# Designing a minibinder for a hemerythrin-like protein

How can a small protein cover a helical surface where greasy and aromatic side chains lie among acids? It must bury the former while giving the latter polar partners. That is the problem posed by this hemerythrin-like domain-containing protein from Gallionella sp.

Target sequence: MKLTWSKQLSVGNATLDAEHQHIFKLVNEVDGAIKVKQVPRFLDALKRLTDTSRLHFANEAGIARAINYRFDQHNLEHQYILNEMQIIEEELIALQGKWSESVVEHYFQFLSTWAVDHIDQDDMKMKVTLKTFPYDFQPNLIEGF

Starting binder, 63 residues: SYEELVREAIESLRPLSAEKRYEARILFLAYMRAHRKAENQGDPEAARLAAELEEKLERIMRQ

Structure prediction before any mutation:
């Protein structure tokens, strides 16, 4: 059930690919915390996933703007998932470690499905355009751009 | 519309019972997937599924 990043998931940008790998790692850490039933570890992994996702969405938006890719629907979907991560954190705290197996499997299934769909169905759409840029393209930090 | 439903979810899911929130999460993933498939591929089955899921989500968010 672990998420594995491979080159088939590359969207053609080094920053985005690295962030996707980190997101997968953090979703897998959530799963690990579930399996050992350690609430502080789950909450820590979820917080780091949220922080990493927020940074990733900001970098994604910057890259999209620099390549003239329309991104409005992505931004709204980003707000949705960040809101759900916050609600999940609140639910975990309220449960006080009294988790049913089905409830925690629900959280992992939601986060892992979202992470895969985000790459596969949203970010991958930028690949056609991103392939016309250097793999290490970075917007707004390059003066001649 | 898709944008309207996503905005409504951001504002309306938190006060729901836990059972309804869990159901809504699963349905929302399926809805977003169906919507993207309909938009990207012009798939009429995906469009019908997206419309069906939108109706279910609206019912859940009303109570």
């Amino acid at each position: 059930m672990k998420l594995t990043w491979s080159k088939q998931l590359s969207v053609g940008n080094a920053t985005l690919d690295a962030e996707h790998q980190h997101i997968f790692k953090l979703v897998n850490e959530v799963d690990g915390a579930i399996k050992v039933k350690q609430v502080p570890r789950f909450l820590d992994a979820l917080k780091r996933l949220t922080d990493t996702s927020r940074l990733h969405f900001a970098n994604e938006a910057g890259i999209a703007r620099a390549i003239n890719y329309r991104f409005d629907q992505h931004n709204l979907e980003h707000q949705y998932i960040l809101n759900e991560m916050q609600i999940i954190e609140e639910e975990l705290i309220a449960l006080q470690g009294k988790w049913s197996e089905s409830v925690v499997e629900h959280y992992f299934q939601f986060l892992s499905t979202w992470a895969v769909d985000h790459i596969d169905q949203d970010d991958m759409k930028m690949k056609v355009t991103l392939k016309t840029f250097p793999y290490d393209f970075q917007p707004n930090l390059i003066e001649g751009f | 519309s898709y944008e309207e439903l996503v905005r409504e979810a951001i504002e309306s899911l938190r006060p729901l019972s836990a059972e309804k929130r869990y159901e809504a999460r699963i349905l929302f993933l399926a809805y977003m997937r169906a919507h993207r498939k309909a938009e990207n591929q012009g798939d009429p089955e995906a469009a019908r599924l997206a419309a069906e899921l939108e109706e279910k989500l609206e019912r859940i968010m009303r109570q």

All structures and binding effects here are computed, and however plausible, none has been measured. Each candidate changes the binder and is compared with the reference, the best design so far.

## The middle of the interface

Phe28, in the binder's second helix, rests on target Tyr80. How does Phe28 to Val fare?

Result: It is predicted to fare worse. Valine still reaches Tyr80, but binder Tyr2 loses its hydrogen bond to target Glu77. The smaller side chain may let the binder settle differently.

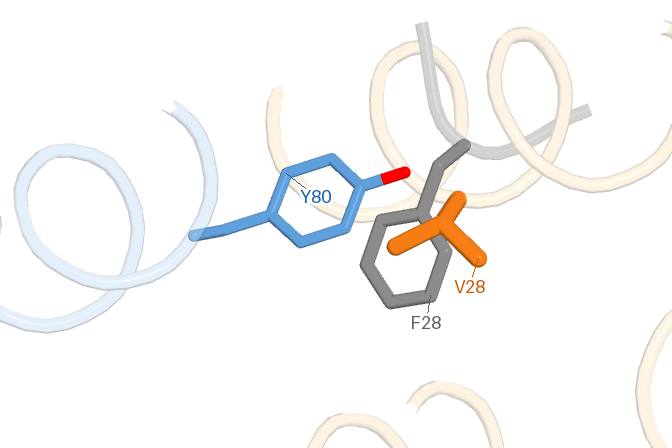
Phe28 to Val beside target Tyr80, with the old side chain gray, the new one orange and target residues blue. Dashes in these pictures mark polar contacts in a single prediction; some don't hold up in repeat predictions, and the text doesn't count them.

Nearby, binder Arg25 forms salt bridges with target Glu84 and Glu91, packs against Ile88, His106 and Phe110, and hydrogen-bonds to His106. If Arg25 to Gln were the only difference, would binding stay the same?

Result: No, predicted binding decreases. Glutamine hydrogen-bonds to Glu84 and His106, but the salt bridges and Ile88 contact disappear. A shorter, neutral side chain seems a poor match for these acids.

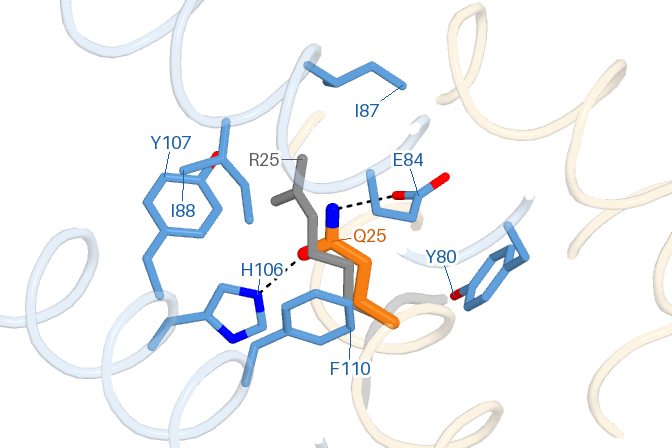
Arg25 to Gln among target Glu84, Ile88, His106 and Phe110.

How does Arg25 to Lys, which keeps a positive charge at that same spot, compare with the reference?

Result: It probably falls far short, and no reliable bound structure emerges. Charge alone appears insufficient; arginine's broad, flat tip may be needed to span the acids.

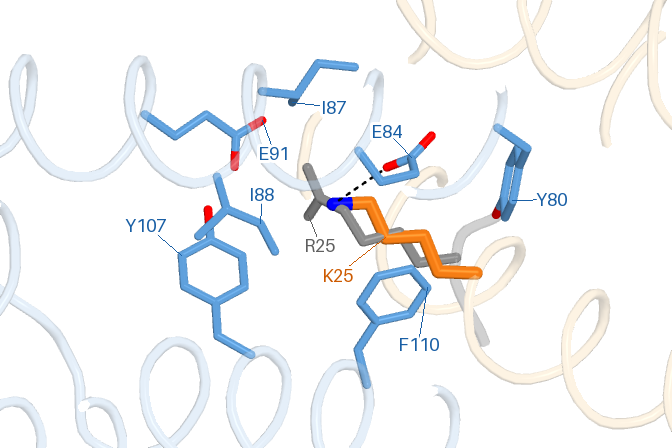
Arg25 to Lys near target Glu84, Glu91 and Phe110.

Leu13, in the binder's first helix, only grazes target Tyr80 and Glu84. Does Leu13 to Ser improve recognition?

Result: Yes, modelled recognition improves, and this candidate becomes the reference. Serine hydrogen-bonds to Glu84, which plausibly prefers a hydroxyl to a greasy neighbor.

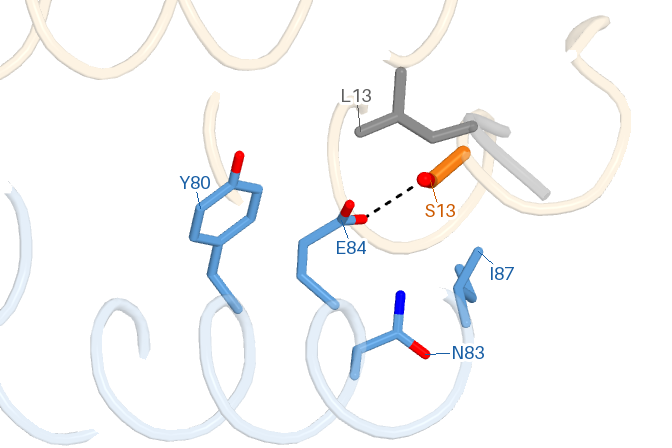
Leu13 to Ser beside target Tyr80 and Glu84.

## The ends of the second helix

Binder Asn40 hydrogen-bonds to target Lys125. What does Asn40 to Asp do to binding?

Result: Predicted binding is essentially unchanged, so Asn40 stays. Aspartate forms a salt bridge with Lys125, but water may compete for an ion pair at the edge of the site.

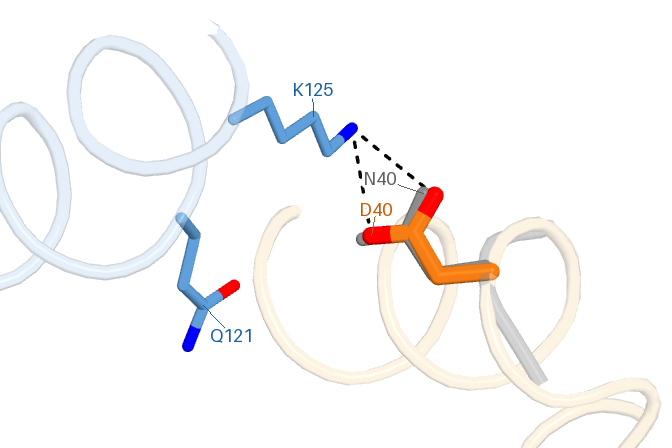
Asn40 to Asp near target Gln121 and Lys125.

At the helix's other end, binder Ala18 has no lasting contact with the target. How does Ala18 to Leu fare?

Result: About equally in the prediction, so Ala18 stays. Leucine reaches target Glu91, but hydrocarbon against an acid probably offers little.

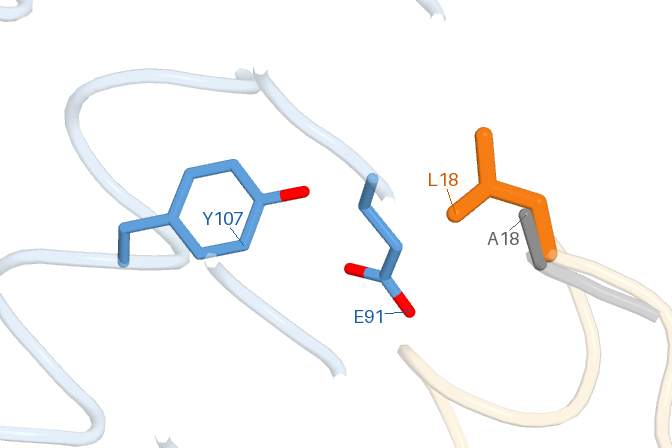
Ala18 to Leu near target Glu91 and Tyr107.

## The aromatic patch and both helices

Glu3, in the first helix, touches target Leu76. Binder Tyr22 lies against target Val103, His106 and Tyr107, hydrogen-bonding to the last. With Glu3 to Met and Tyr22 to Leu together, would binding stay the same?

Result: No, computed binding decreases. The binder sits differently: Met3 has no stable contact, while Leu22 meets target Ile88, Glu91, Leu92 and Val103. This candidate cannot tell us which change is responsible.

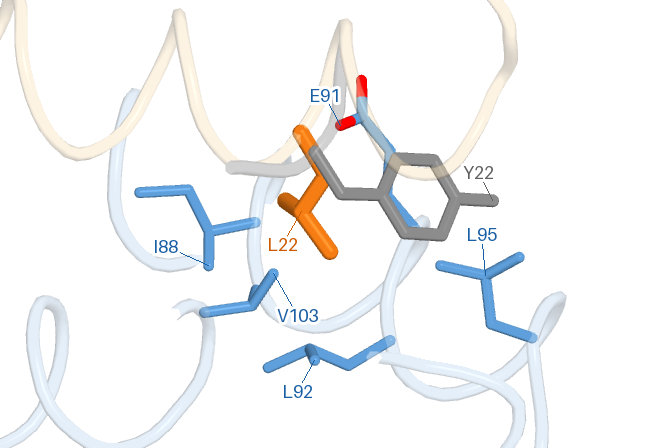
Tyr22 to Leu near target Ile88, Glu91, Leu92 and Val103, with the old binder laid onto the new pose.

How does Tyr22 to Leu alone, at that same patch, compare with the reference?

Result: It probably matches the reference, which is kept. Leucine touches only target His106, so tyrosine's ring and hydrogen bond seem dispensable when nothing else changes.

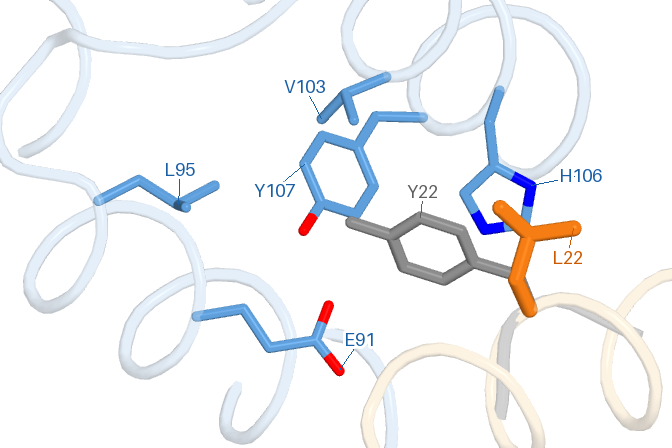
Tyr22 to Leu near target Val103, His106 and Tyr107.

Binder Ile10 lies against target Gln79, Tyr80 and Asn83, while binder Arg36 forms salt bridges with target Glu77 and Asp122. Does pairing Ile10 to Gln with Arg36 to Trp improve recognition?

Result: No, predicted recognition is far worse, with no dependable binding arrangement. Lost hydrophobic packing, lost charge pairing or tryptophan's bulk could each be responsible.

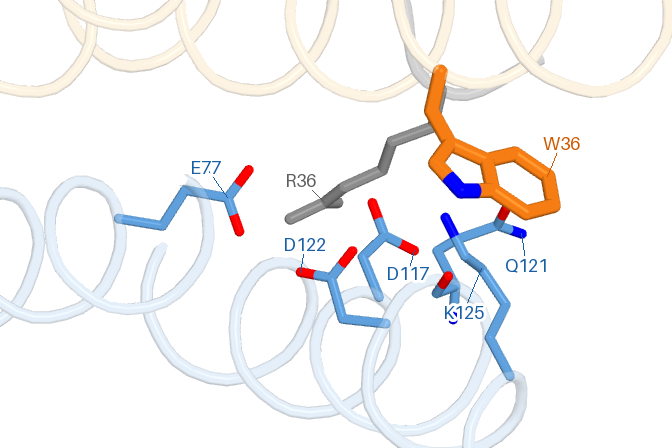
Arg36 to Trp near target Glu77 and Asp122, with the variant laid onto the earlier design's pose.

Binder Phe28 still rests on target Tyr80, and His35, further along the helix, makes no persistent contact. What do Phe28 to Val and His35 to Tyr do together?

Result: They enhance predicted binding, and both join Ser13 in the new reference. Val28 keeps the Tyr80 contact and binder Met32 regains one, while Tyr35 has no steady partner. The contacts do not explain the gain well. Val28 hurt earlier, but Ser13 was absent then, so we cannot simply credit Tyr35.

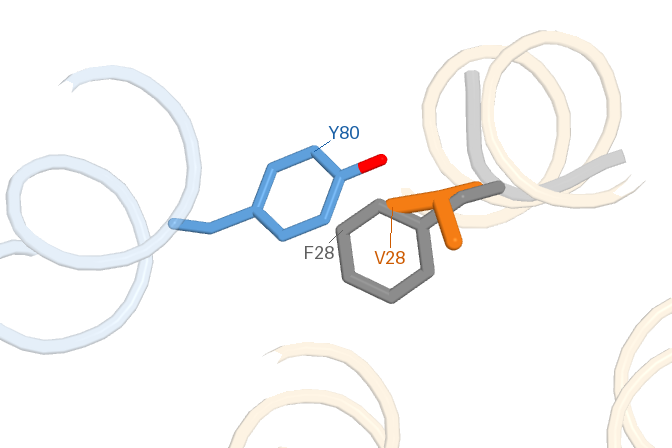
Phe28 to Val beside target Tyr80.

In this reference, binder Glu3 still meets target Leu76, and binder Tyr22 the patch around target Tyr107. How do Glu3 to Met and Tyr22 to Leu fare here?

Result: Far worse, by prediction. Leu22 keeps the packing partners but lacks the hydrogen bond, and Met3 merely brushes target Tyr80. Binder Val6 moves from target Leu76 to Tyr80, and binder Ala9 loses Tyr80, suggesting that the first helix has slipped.

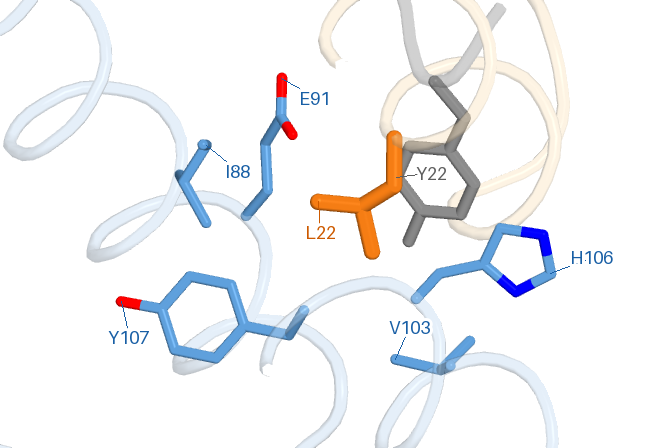
Tyr22 to Leu near target Val103, His106 and Tyr107.

## The first helix and the charged edges

Binder Glu3 and Val6 both touch target Leu76. With Glu3 to Met and Val6 to Leu, would binding stay the same?

Result: Yes, it is expected to remain about the same, and neither change is kept. Both retain Leu76, with Met3 also reaching target Asp72 and Leu6 target Glu77. These added neighbors are acids, probably unrewarding for greasy side chains.

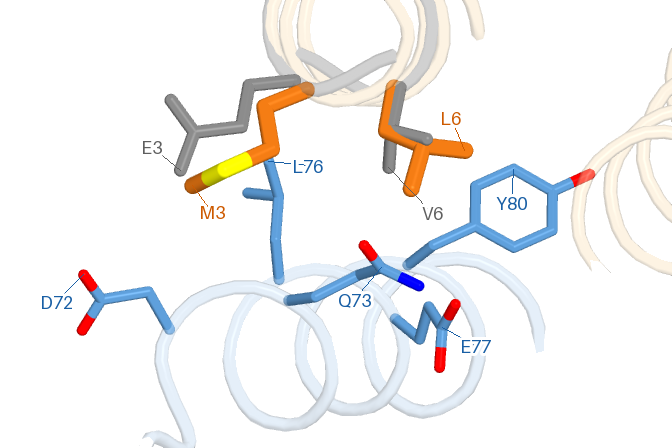
Glu3 to Met and Val6 to Leu near target Asp72, Leu76 and Glu77.

Binder Asn40 still hydrogen-bonds to target Lys125. How does Asn40 to Asp compare with the present reference?

Result: It probably matches it, so Asn40 remains. The salt bridge forms again, and either polar partner seems to satisfy this lysine.

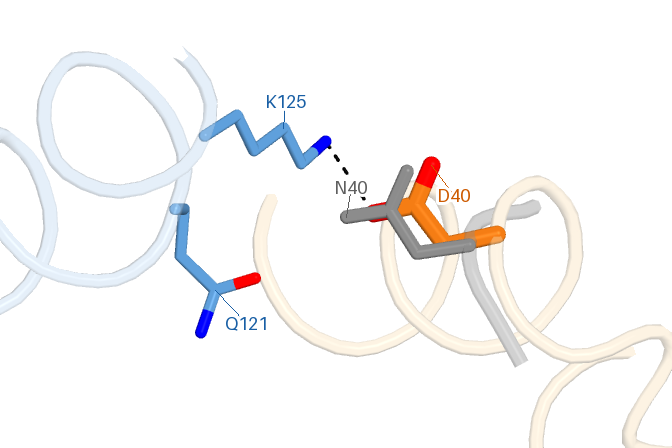
Asn40 to Asp beside target Gln121 and Lys125.

Arg14, in the binder's loop, pairs with target Glu90, and Arg21, in its second helix, with target Glu91. Both touch target Ile87. Does combining Arg14 to Gln and Arg21 to Glu improve recognition?

Result: No, modelled recognition worsens sharply. Neither new residue holds a contact, and binder Ser13 and Tyr22 lose their hydrogen bonds. Removing positive charges and adding an acid near these glutamates likely costs dearly, though we cannot divide the blame.

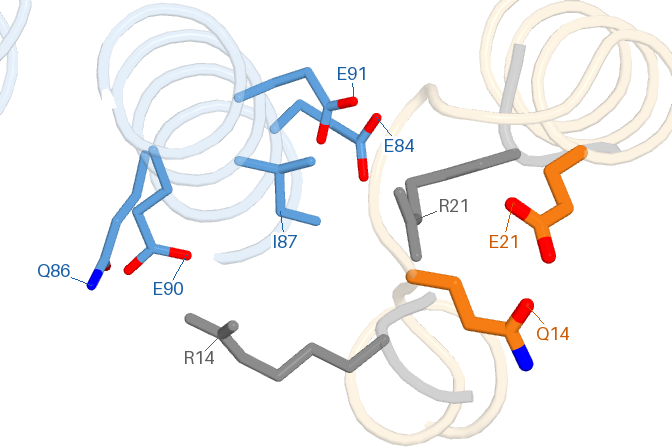
Arg14 to Gln and Arg21 to Glu near target Ile87, Glu90 and Glu91.

What does Glu3 to Met do alone, where the binder meets target Leu76?

Result: It leaves predicted binding about unchanged and is not adopted. Methionine touches target Asp72, Gln73 and Leu76. Met3 and Leu22 have each been tolerated alone, albeit in different references, so their joint penalty may come from loosening both ends of the interface at once.

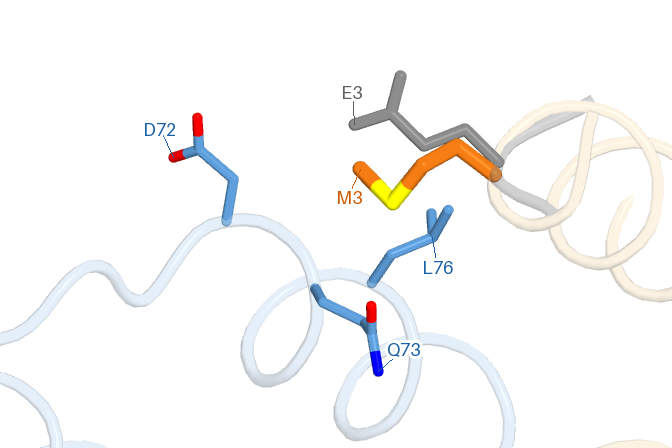
Glu3 to Met near target Asp72, Gln73 and Leu76.

Binder Tyr2 packs against and hydrogen-bonds to target Glu77, while binder Ala9 touches target Tyr80. How does Tyr2 to Arg with Ala9 to Val fare?

Result: It is predicted to fare worse, so the reference stands. Arg2 forms a salt bridge with Glu77 and a hydrogen bond to the target's Gln73 backbone, and Val9 keeps Tyr80. However, binder Ser13 loses its bond to target Glu84. Either change might have nudged the helix.

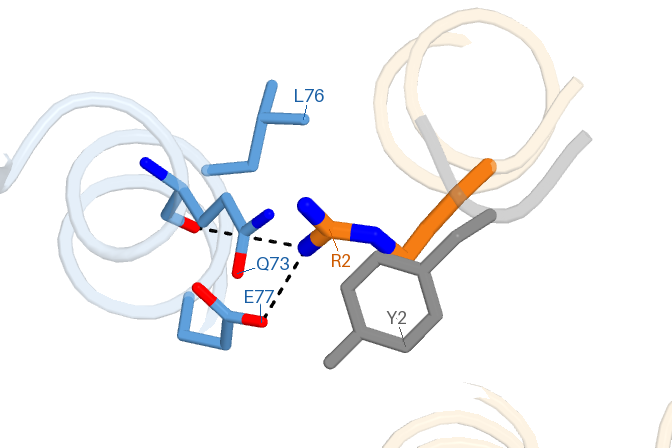
Tyr2 to Arg near target Gln73, Leu76 and Glu77.

## The whole interface

The best design carries Leu13 to Ser, Phe28 to Val and His35 to Tyr. It is predicted to bind far better than the starting design, with a confidently modelled interface.

Final sequence: SYEELVREAIESSRPLSAEKRYEARILVLAYMRAYRKAENQGDPEAARLAAELEEKLERIMRQ

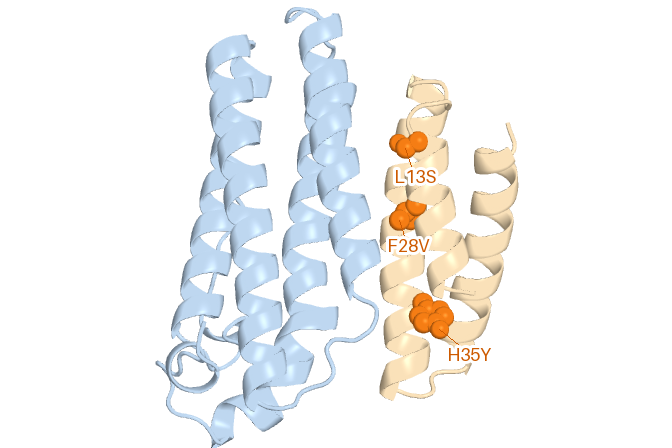
The final complex, with the target pale blue, the binder pale orange and side chains that differ from the start as orange spheres.

So what does this target want? The predictions favor arginine at binder position 25, between target Glu84 and Glu91, and a small hydroxyl at 13 for Glu84. They support keeping binder Arg14, Arg21 and Arg36 opposite target acids, although these were changed only alongside another residue.

In the model, binder Ala9, Ile10, Val28 and Met32 supply nonpolar cover for target Tyr80, with Val28 favored only in the company of Ser13 and Tyr35. Binder Leu29 against target Phe110 and Trp114, and binder Arg33 paired with target Asp117, complete the surface but remain untested.

Binder positions 3, 6, 18, 22 and 40 allow some latitude, though extra contacts there bring no predicted gain. The predictions argue against lysine or glutamine at 25, stripping positive charge from the edge facing target Glu90 and Glu91, and combining Met3 with Leu22.